Designing an antibody Fv against a VOC domain protein

The starting design is an antibody Fv, with a heavy chain (HC) and a light chain (LC), modelled against a VOC domain-containing protein. All structures and outcomes here come from computation, with none measured in an experiment.

Target sequence: MSTSSKVVAWFEIPSVDFDRAVRFYEAALDVKLNVQEIGGQPIAVFGYEEPATGGAIVHSPSMTPTGDGVLVYLNAQPNVDATLARVEKAGGKTDGPVIKLPQDIGYIAFFTDTEGNRLGLHSRTNG

Starting design: VH: QVQLKESGPGILQPSQTLSLTCSFSGFSMKGFTFSISWIRQPSGKGLEWLAHINYDDKKHYNPSLKSRLKISKDTSNNQVFLKITSVDTADTATYYCVQLAMAYWGQGTSVTVSS VL: DIVLTQSPGSLAVSLGQRATISCRASESAPNEFLVFLHWYQQKPGQPPKLLIYRVSLRISGIPDRFSGSGSRTDFTLTINPVEADDVATYYCQQGDYSTLTFGAGTKLEIK

The two are predicted to dock like this:
Amino acid sequence: MSTSSKVVAWFEIPSVDFDRAVRFYEAALDVKLNVQEIGGQPIAVFGYEEPATGGAIVHSPSMTPTGDGVLVYLNAQPNVDATLARVEKAGGKTDGPVIKLPQDIGYIAFFTDTEGNRLGLHSRTNG
Amino acid sequence: QVQLKESGPGILQPSQTLSLTCSFSGFSMKGFTFSISWIRQPSGKGLEWLAHINYDDKKHYNPSLKSRLKISKDTSNNQVFLKITSVDTADTATYYCVQLAMAYWGQGTSVTVSS
Amino acid sequence: DIVLTQSPGSLAVSLGQRATISCRASESAPNEFLVFLHWYQQKPGQPPKLLIYRVSLRISGIPDRFSGSGSRTDFTLTINPVEADDVATYYCQQGDYSTLTFGAGTKLEIK
Repeated sequence: MSTSSKVVAWFEIPSVDFDRAVRFYEAALDVKLNVQEIGGQPIAVFGYEEPATGGAIVHSPSMTPTGDGVLVYLNAQPNVDATLARVEKAGGKTDGPVIKLPQDIGYIAFFTDTEGNRLGLHSRTNG
Repeated sequence: QVQLKESGPGILQPSQTLSLTCSFSGFSMKGFTFSISWIRQPSGKGLEWLAHINYDDKKHYNPSLKSRLKISKDTSNNQVFLKITSVDTADTATYYCVQLAMAYWGQGTSVTVSS
Repeated sequence: DIVLTQSPGSLAVSLGQRATISCRASESAPNEFLVFLHWYQQKPGQPPKLLIYRVSLRISGIPDRFSGSGSRTDFTLTINPVEADDVATYYCQQGDYSTLTFGAGTKLEIK
């Protein structure tokens, strides 16, 4: 175990409609977000335990959703296809096929969320 | 375009209750989790946060003033209200309503508590 | 409650020089990645205007000569170079889960 080896310390996903974004990610990832307000600023924190990387959904004047930004791959264990199905059902849009990576690295896929952000998914297995 | 506009009585007497209304327009986005806050500023002095209310009706108050403050909302009419009981001259200030998440400020409404 | 102590209370700076305004919080934010410390500019007769969001993020349309920095409890707004249009009072603002606080303000003047 070493936190010094992780490249991403924290990530944030911007939203135009904060409530819509929270509903989308809770449904797509089948999780409950820790929704809170700090100094009048809404945030929804993804559940994580150290040393895993944490992150949040935010709504702010300095961050605008974009499909052309940095690509973060979210954990879709154990099954990227199941996660994509939930993405579609929750109002997101699949962006291309599921790709099987070589050497048992796993599976990746891409989607656009309800806010216009483009994200990746990864799982080691797919069924 | 987003606009916030405060309205109030202008002038009060000590011991009365100050009632303030914040009206929004251009803020037609659904599914608010934003706070609407009240912040005041006595002439020539700094900013003081009073209260905020979010869409799910959670409320927070400045601890030093909490016993005198009541915030509420009417989402049907896009309004937020603040009441301050038992006013005195120290409550003379410009009162702002603010959507802090996106930093939208009203122009402020002046309130004078005459001695 | 977080108490914000701004210093100095006022300063006079020559055109073209650097102005530095300090804001010290009585305690750190619980999550170091979610530090909602902001800087506002207020000109007479106007509401405050957000300059810097979350320590260091300049709002669209704010000139590069405004910058924010800091961490934990010590934060700084820097104006470099100072221009005549910068005459104003500057406030830091931070909140926790239940309350918001402002610094007492710093009045900037041109000497």

Numbering runs sequentially along each chain rather than by an antibody scheme, and residues without HC or LC belong to the target.

The Fv sits over two target strands and the G39–G40 turn between them. LC L34, LC F36 and LC Y97 gather around I38, LC F33 lies against A9 and W10, and LC R54 forms a salt bridge with E12. HC T33 reaches the helix at F18, HC N54 meets E37, and HC A101 rests on P42. Each candidate is compared with the reference, the best design so far, which is initially this one.

What happens with HC A101M/LC F33V? Predicted binding is greatly reduced. In the reference, HC A101 in CDR-H3 fits against P42, and LC F33 in CDR-L1 covers A9 and W10. Methionine may crowd the first site while valine gives up aromatic surface at the second, but the model cannot place this candidate reliably, so these are inferences.

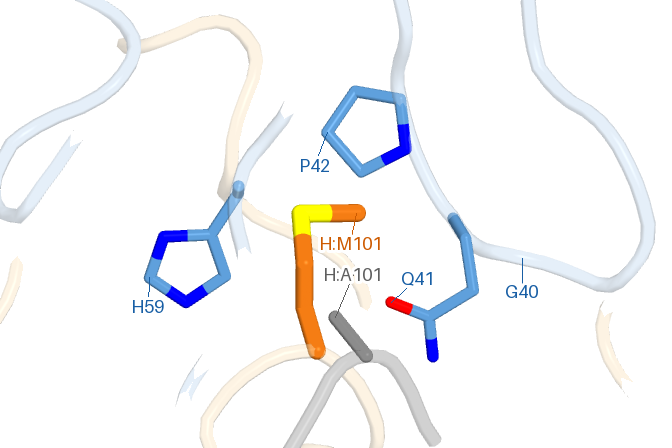
HC A101M near G40, Q41, P42 and H59, with the old side chain gray, the new one orange and target residues blue. Throughout, dashed lines are the polar contacts of just the one model drawn; the text follows the consensus of the predictions, so the two can differ.

How does HC G31S/LC F33Y/LC D96N fare? Computed binding goes down sharply. HC G31 in CDR-H1 only grazes D19, LC F33 lies on W10, and LC D96 in CDR-L3 makes a backbone hydrogen bond with G39. The edits are chemically modest, adding hydroxyl groups and removing a charge, yet no dependable pose emerges to explain the drop.

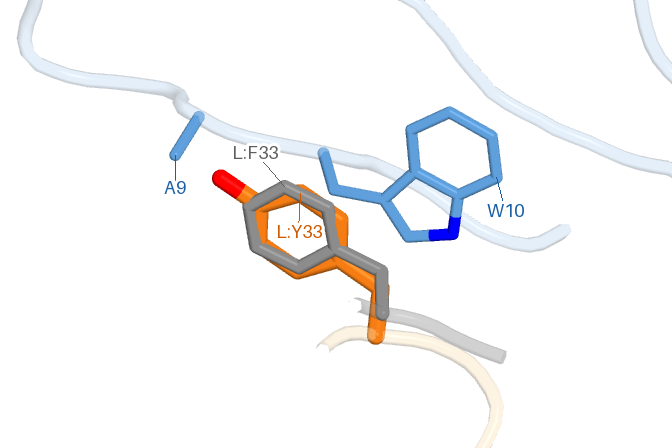
LC F33Y beside A9 and W10.

What about HC G31S/HC T33S/LC D96N? This candidate is inferior by the score, and the pose shifts. HC S31 hydrogen-bonds to D19, HC S33 moves from F18 to P42, and LC N96 loses the link to G39. New contacts appear with E37, G40 and Y48, but HC L100, LC F36 and LC Y53 all let go of Q41. Here, extra hydrogen bonds in one place apparently do not repay losses in another.

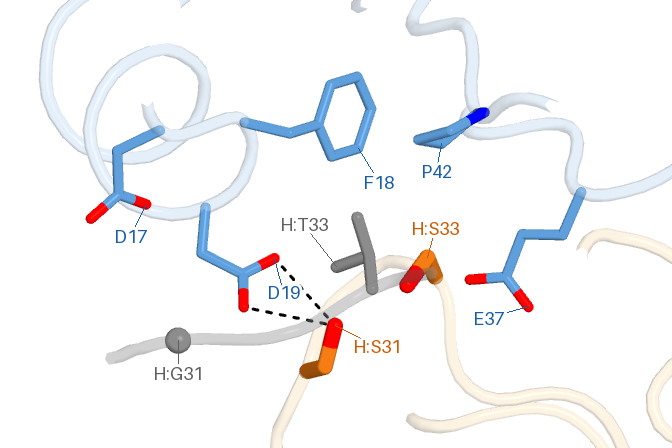
HC T33S and HC G31S near F18, D19, E37 and P42.

Where does HC T33V/LC G95P lead? The Fv becomes much less likely to bind, by the model, and its placement is uncertain. Valine keeps the shape of the threonine on F18 but lacks its hydroxyl. Proline replaces a flexible CDR-L3 glycine that skims I38 and G39, and could distort that loop.

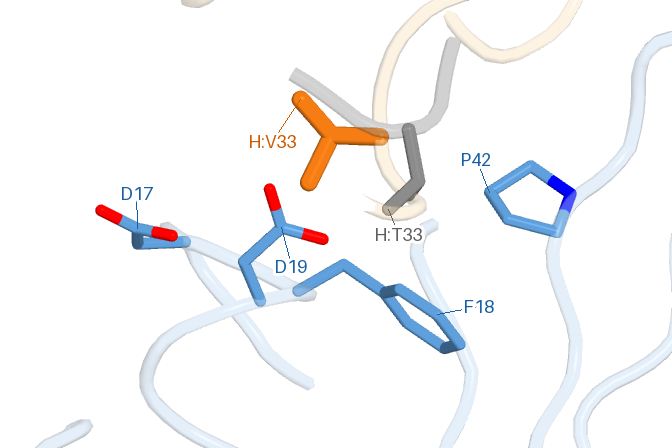
HC T33V near D17, F18, D19 and P42.

How does the complex respond to HC G31I/LC R54H? The pair is predicted to destabilize it severely. Isoleucine brings a greasy side chain toward the charged D19, while histidine, shorter and mostly neutral, is unlikely to keep the CDR-L2 salt bridge with E12. Without a trustworthy pose, both remain only possible causes.

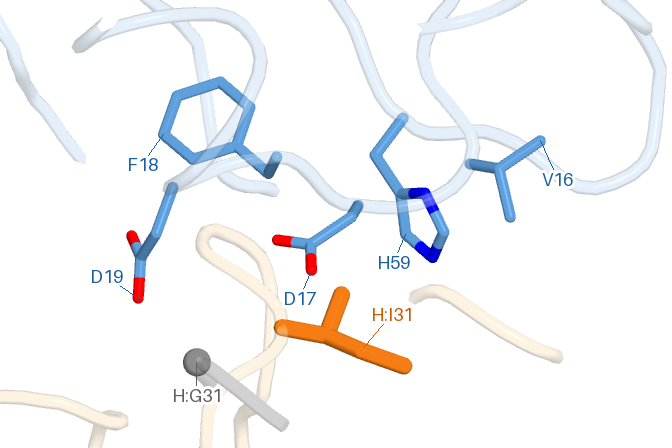
HC G31I, laid onto the earlier design's pose, near D17, F18 and D19.

What does HC K30H/HC A101V do? Computed binding falls steeply, and the pose is unresolved. HC K30 in CDR-H1 has no lasting target contact, whereas HC A101 sits directly on P42. Both larger residues tried at HC 101 accompany large drops, which suggests limited room, though neither is tested alone.

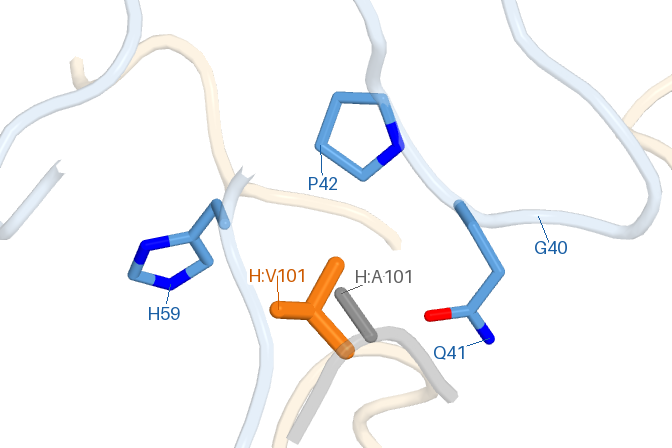
HC A101V, laid onto the earlier design's pose, near G40, Q41 and P42.

What follows from HC M102K/LC L34M/LC Y97K? The result is far inferior by the score, with no convincing placement. HC M102 brushes H59, LC L34 nestles among W10, I38 and I43, and LC Y97 covers Q36 and I38. Lysines may be costly to bury here, and methionine may fit the hydrophobic patch less snugly than leucine.

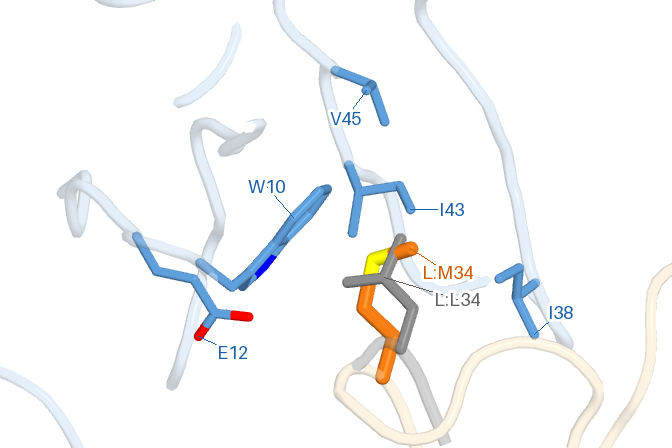
LC L34M among W10, I38, I43 and V45.

How does HC T33F/HC H52A compare? Predicted binding is reduced. A large ring replaces the threonine against F18, and alanine removes a CDR-H2 histidine lying lightly on E37 and G40. Crowding or lost polar surface could be responsible, but the pose is too uncertain to tell.

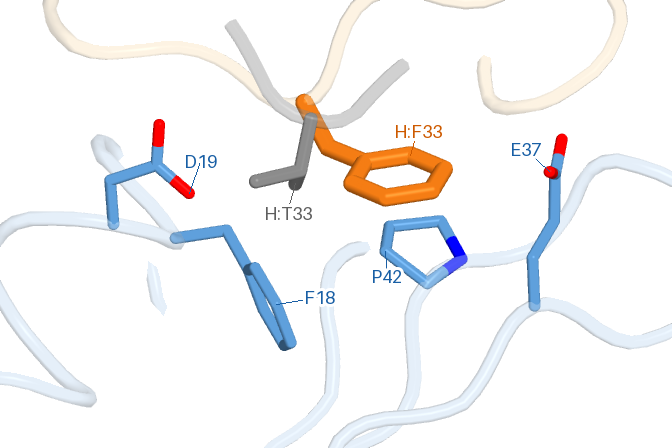
HC T33F near F18, D19, E37 and P42.

What comes of HC F32K/HC T33S/LC N31F? Predicted binding is improved. HC F32 hardly reached D19, but HC K32 lies along F18, D19 and V35 and hydrogen-bonds to D19 through its backbone. Its positive charge may also suit that acidic neighbor. HC S33 touches P42 as well as F18. In CDR-L1, LC N31 only skimmed W10, whereas LC F31 settles against W10, I38 and V45, a natural setting for an aromatic ring. The credit cannot be divided, and all three edits enter the new reference.

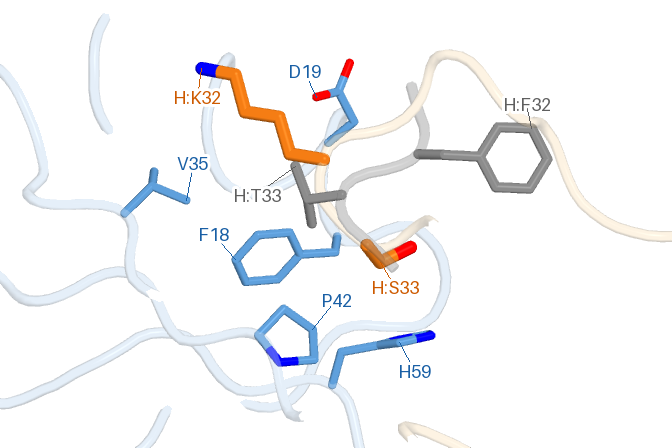
HC F32K and HC T33S near F18, D19, V35 and P42, with the old binder laid onto the new pose.

What is the effect of HC G31S/LC F33Y on this reference? Computed binding goes up, and both edits are kept. HC S31 turns a glancing contact with D19 into a hydrogen bond, and LC Y33 preserves the ring's contact with A9 and W10. The same pair fared badly alongside LC D96N, which casts suspicion on that edit, although the background has also changed.

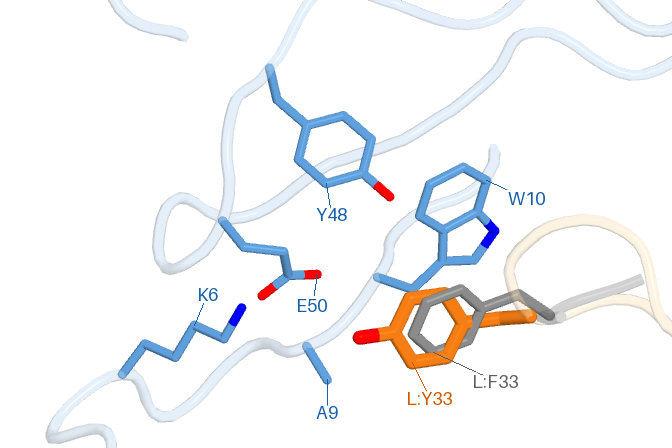
LC F33Y near A9, W10 and Y48.

How about HC S35L/LC R54N? These edits are predicted to destabilize the complex greatly, and no reliable pose is found. In the reference, HC S35 in CDR-H1 hydrogen-bonds to E37 and the backbone of G40, which a leucine side chain cannot do. Asparagine lacks the charge of LC R54 for pairing with E12.

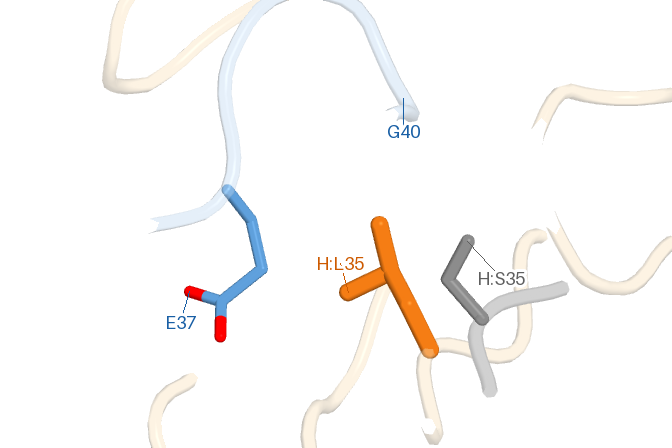
HC S35L beside E37 and G40.

What does the model make of LC F36D/LC G95H? Predicted binding drops a long way, leaving the placement in doubt. Aspartate puts a charge where a CDR-L1 ring covered I38 and Q41. Histidine adds bulk where glycine lay beside I38 and G39, and may not fit.

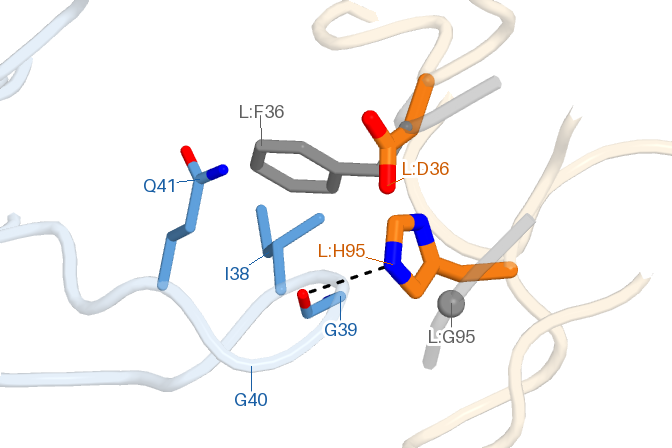
LC G95H and LC F36D near I38, G39, G40 and Q41.

And what of LC Y53S/LC G95S? This candidate is superior by the score and becomes the reference. The framework residue LC Y53 lay across Q41, S60, P61 and S62, while LC S53 instead hydrogen-bonds to S62. LC S95 stays in light touch with I38 and G39, so a small side chain seems tolerated. HC A101 leaves P42, LC L57 leaves S62, and LC D96 loses its bond to G39. The new hydrogen bond may help, but the contacts do not fully explain the gain.

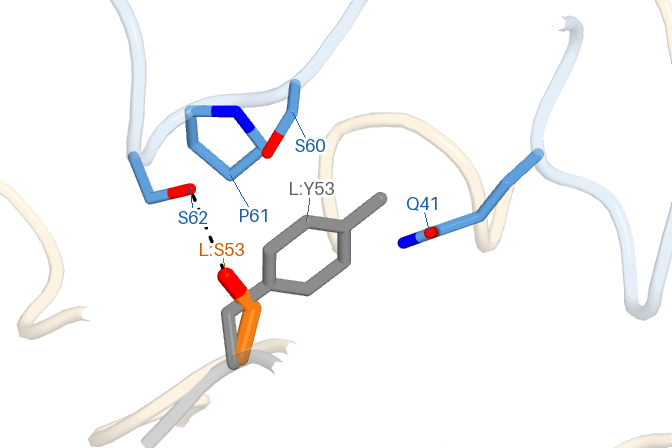
LC Y53S near Q41, S60, P61 and S62.

What happens with HC S35L/HC H52K/LC F31Y? The Fv is far less likely to bind, by the model. HC L35 touches E37 and G40 but loses the serine's hydrogen bond to G40. HC K52 replaces the histidine's hydrogen bond to E37 with a salt bridge. LC Y31 retains only I38, where phenylalanine by now reached Q36, I38, I43 and V45, perhaps because the hydroxyl is awkward to bury. The salt bridge does not rescue the combination.

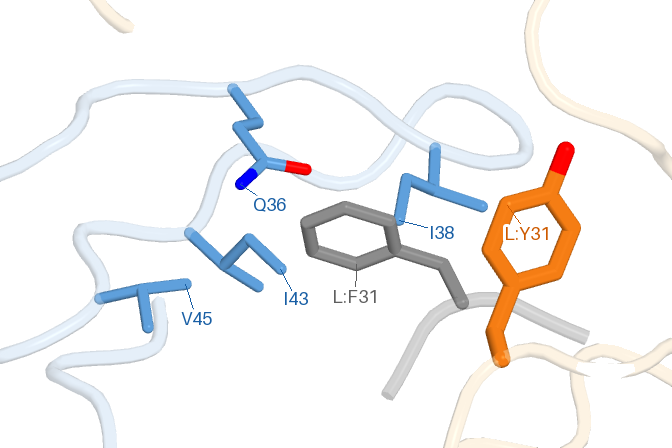
LC F31Y near Q36, I38, I43 and V45.

The best design carries HC G31S/HC F32K/HC T33S and LC N31F/LC F33Y/LC Y53S/LC G95S. Its predicted binding is greatly improved over the start, and its interface is modelled with confidence.

Final design: VH: QVQLKESGPGILQPSQTLSLTCSFSGFSMKSKSFSISWIRQPSGKGLEWLAHINYDDKKHYNPSLKSRLKISKDTSNNQVFLKITSVDTADTATYYCVQLAMAYWGQGTSVTVSS VL: DIVLTQSPGSLAVSLGQRATISCRASESAPFEYLVFLHWYQQKPGQPPKLLISRVSLRISGIPDRFSGSGSRTDFTLTINPVEADDVATYYCQQSDYSTLTFGAGTKLEIK

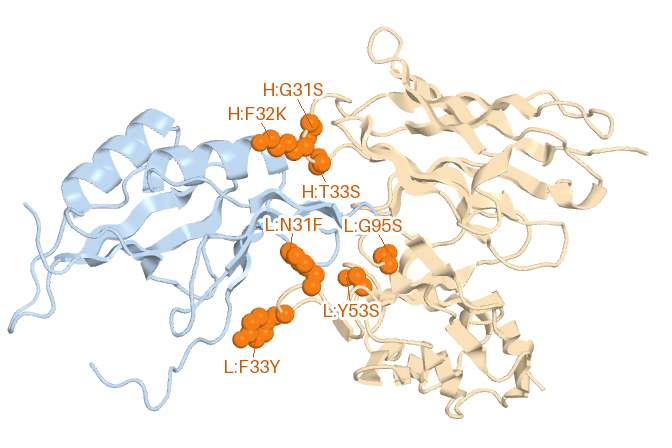
The final complex, with the target pale blue, the binder pale orange and side chains that differ from the start as orange spheres.

The predictions favor hydrophobic and aromatic cover for W10, I38, I43 and V45, supplied by LC F31, LC Y33, LC L34, LC F36 and LC Y97. At the F18–D19 helix they favor serines at HC 31 and HC 33 around a long lysine at HC 32. Polar partners complete the interface: HC S35 for the G40 backbone, HC H52 for E37, LC S53 for S62 and LC R54 for E12.

Since edits always come in groups, the cautions are inferences. The predictions argue against bulk at HC 33, HC 35, HC 101 and LC 95, against proline at LC 95, against charges facing I38, and against giving up LC R54 or swapping LC D96 for asparagine.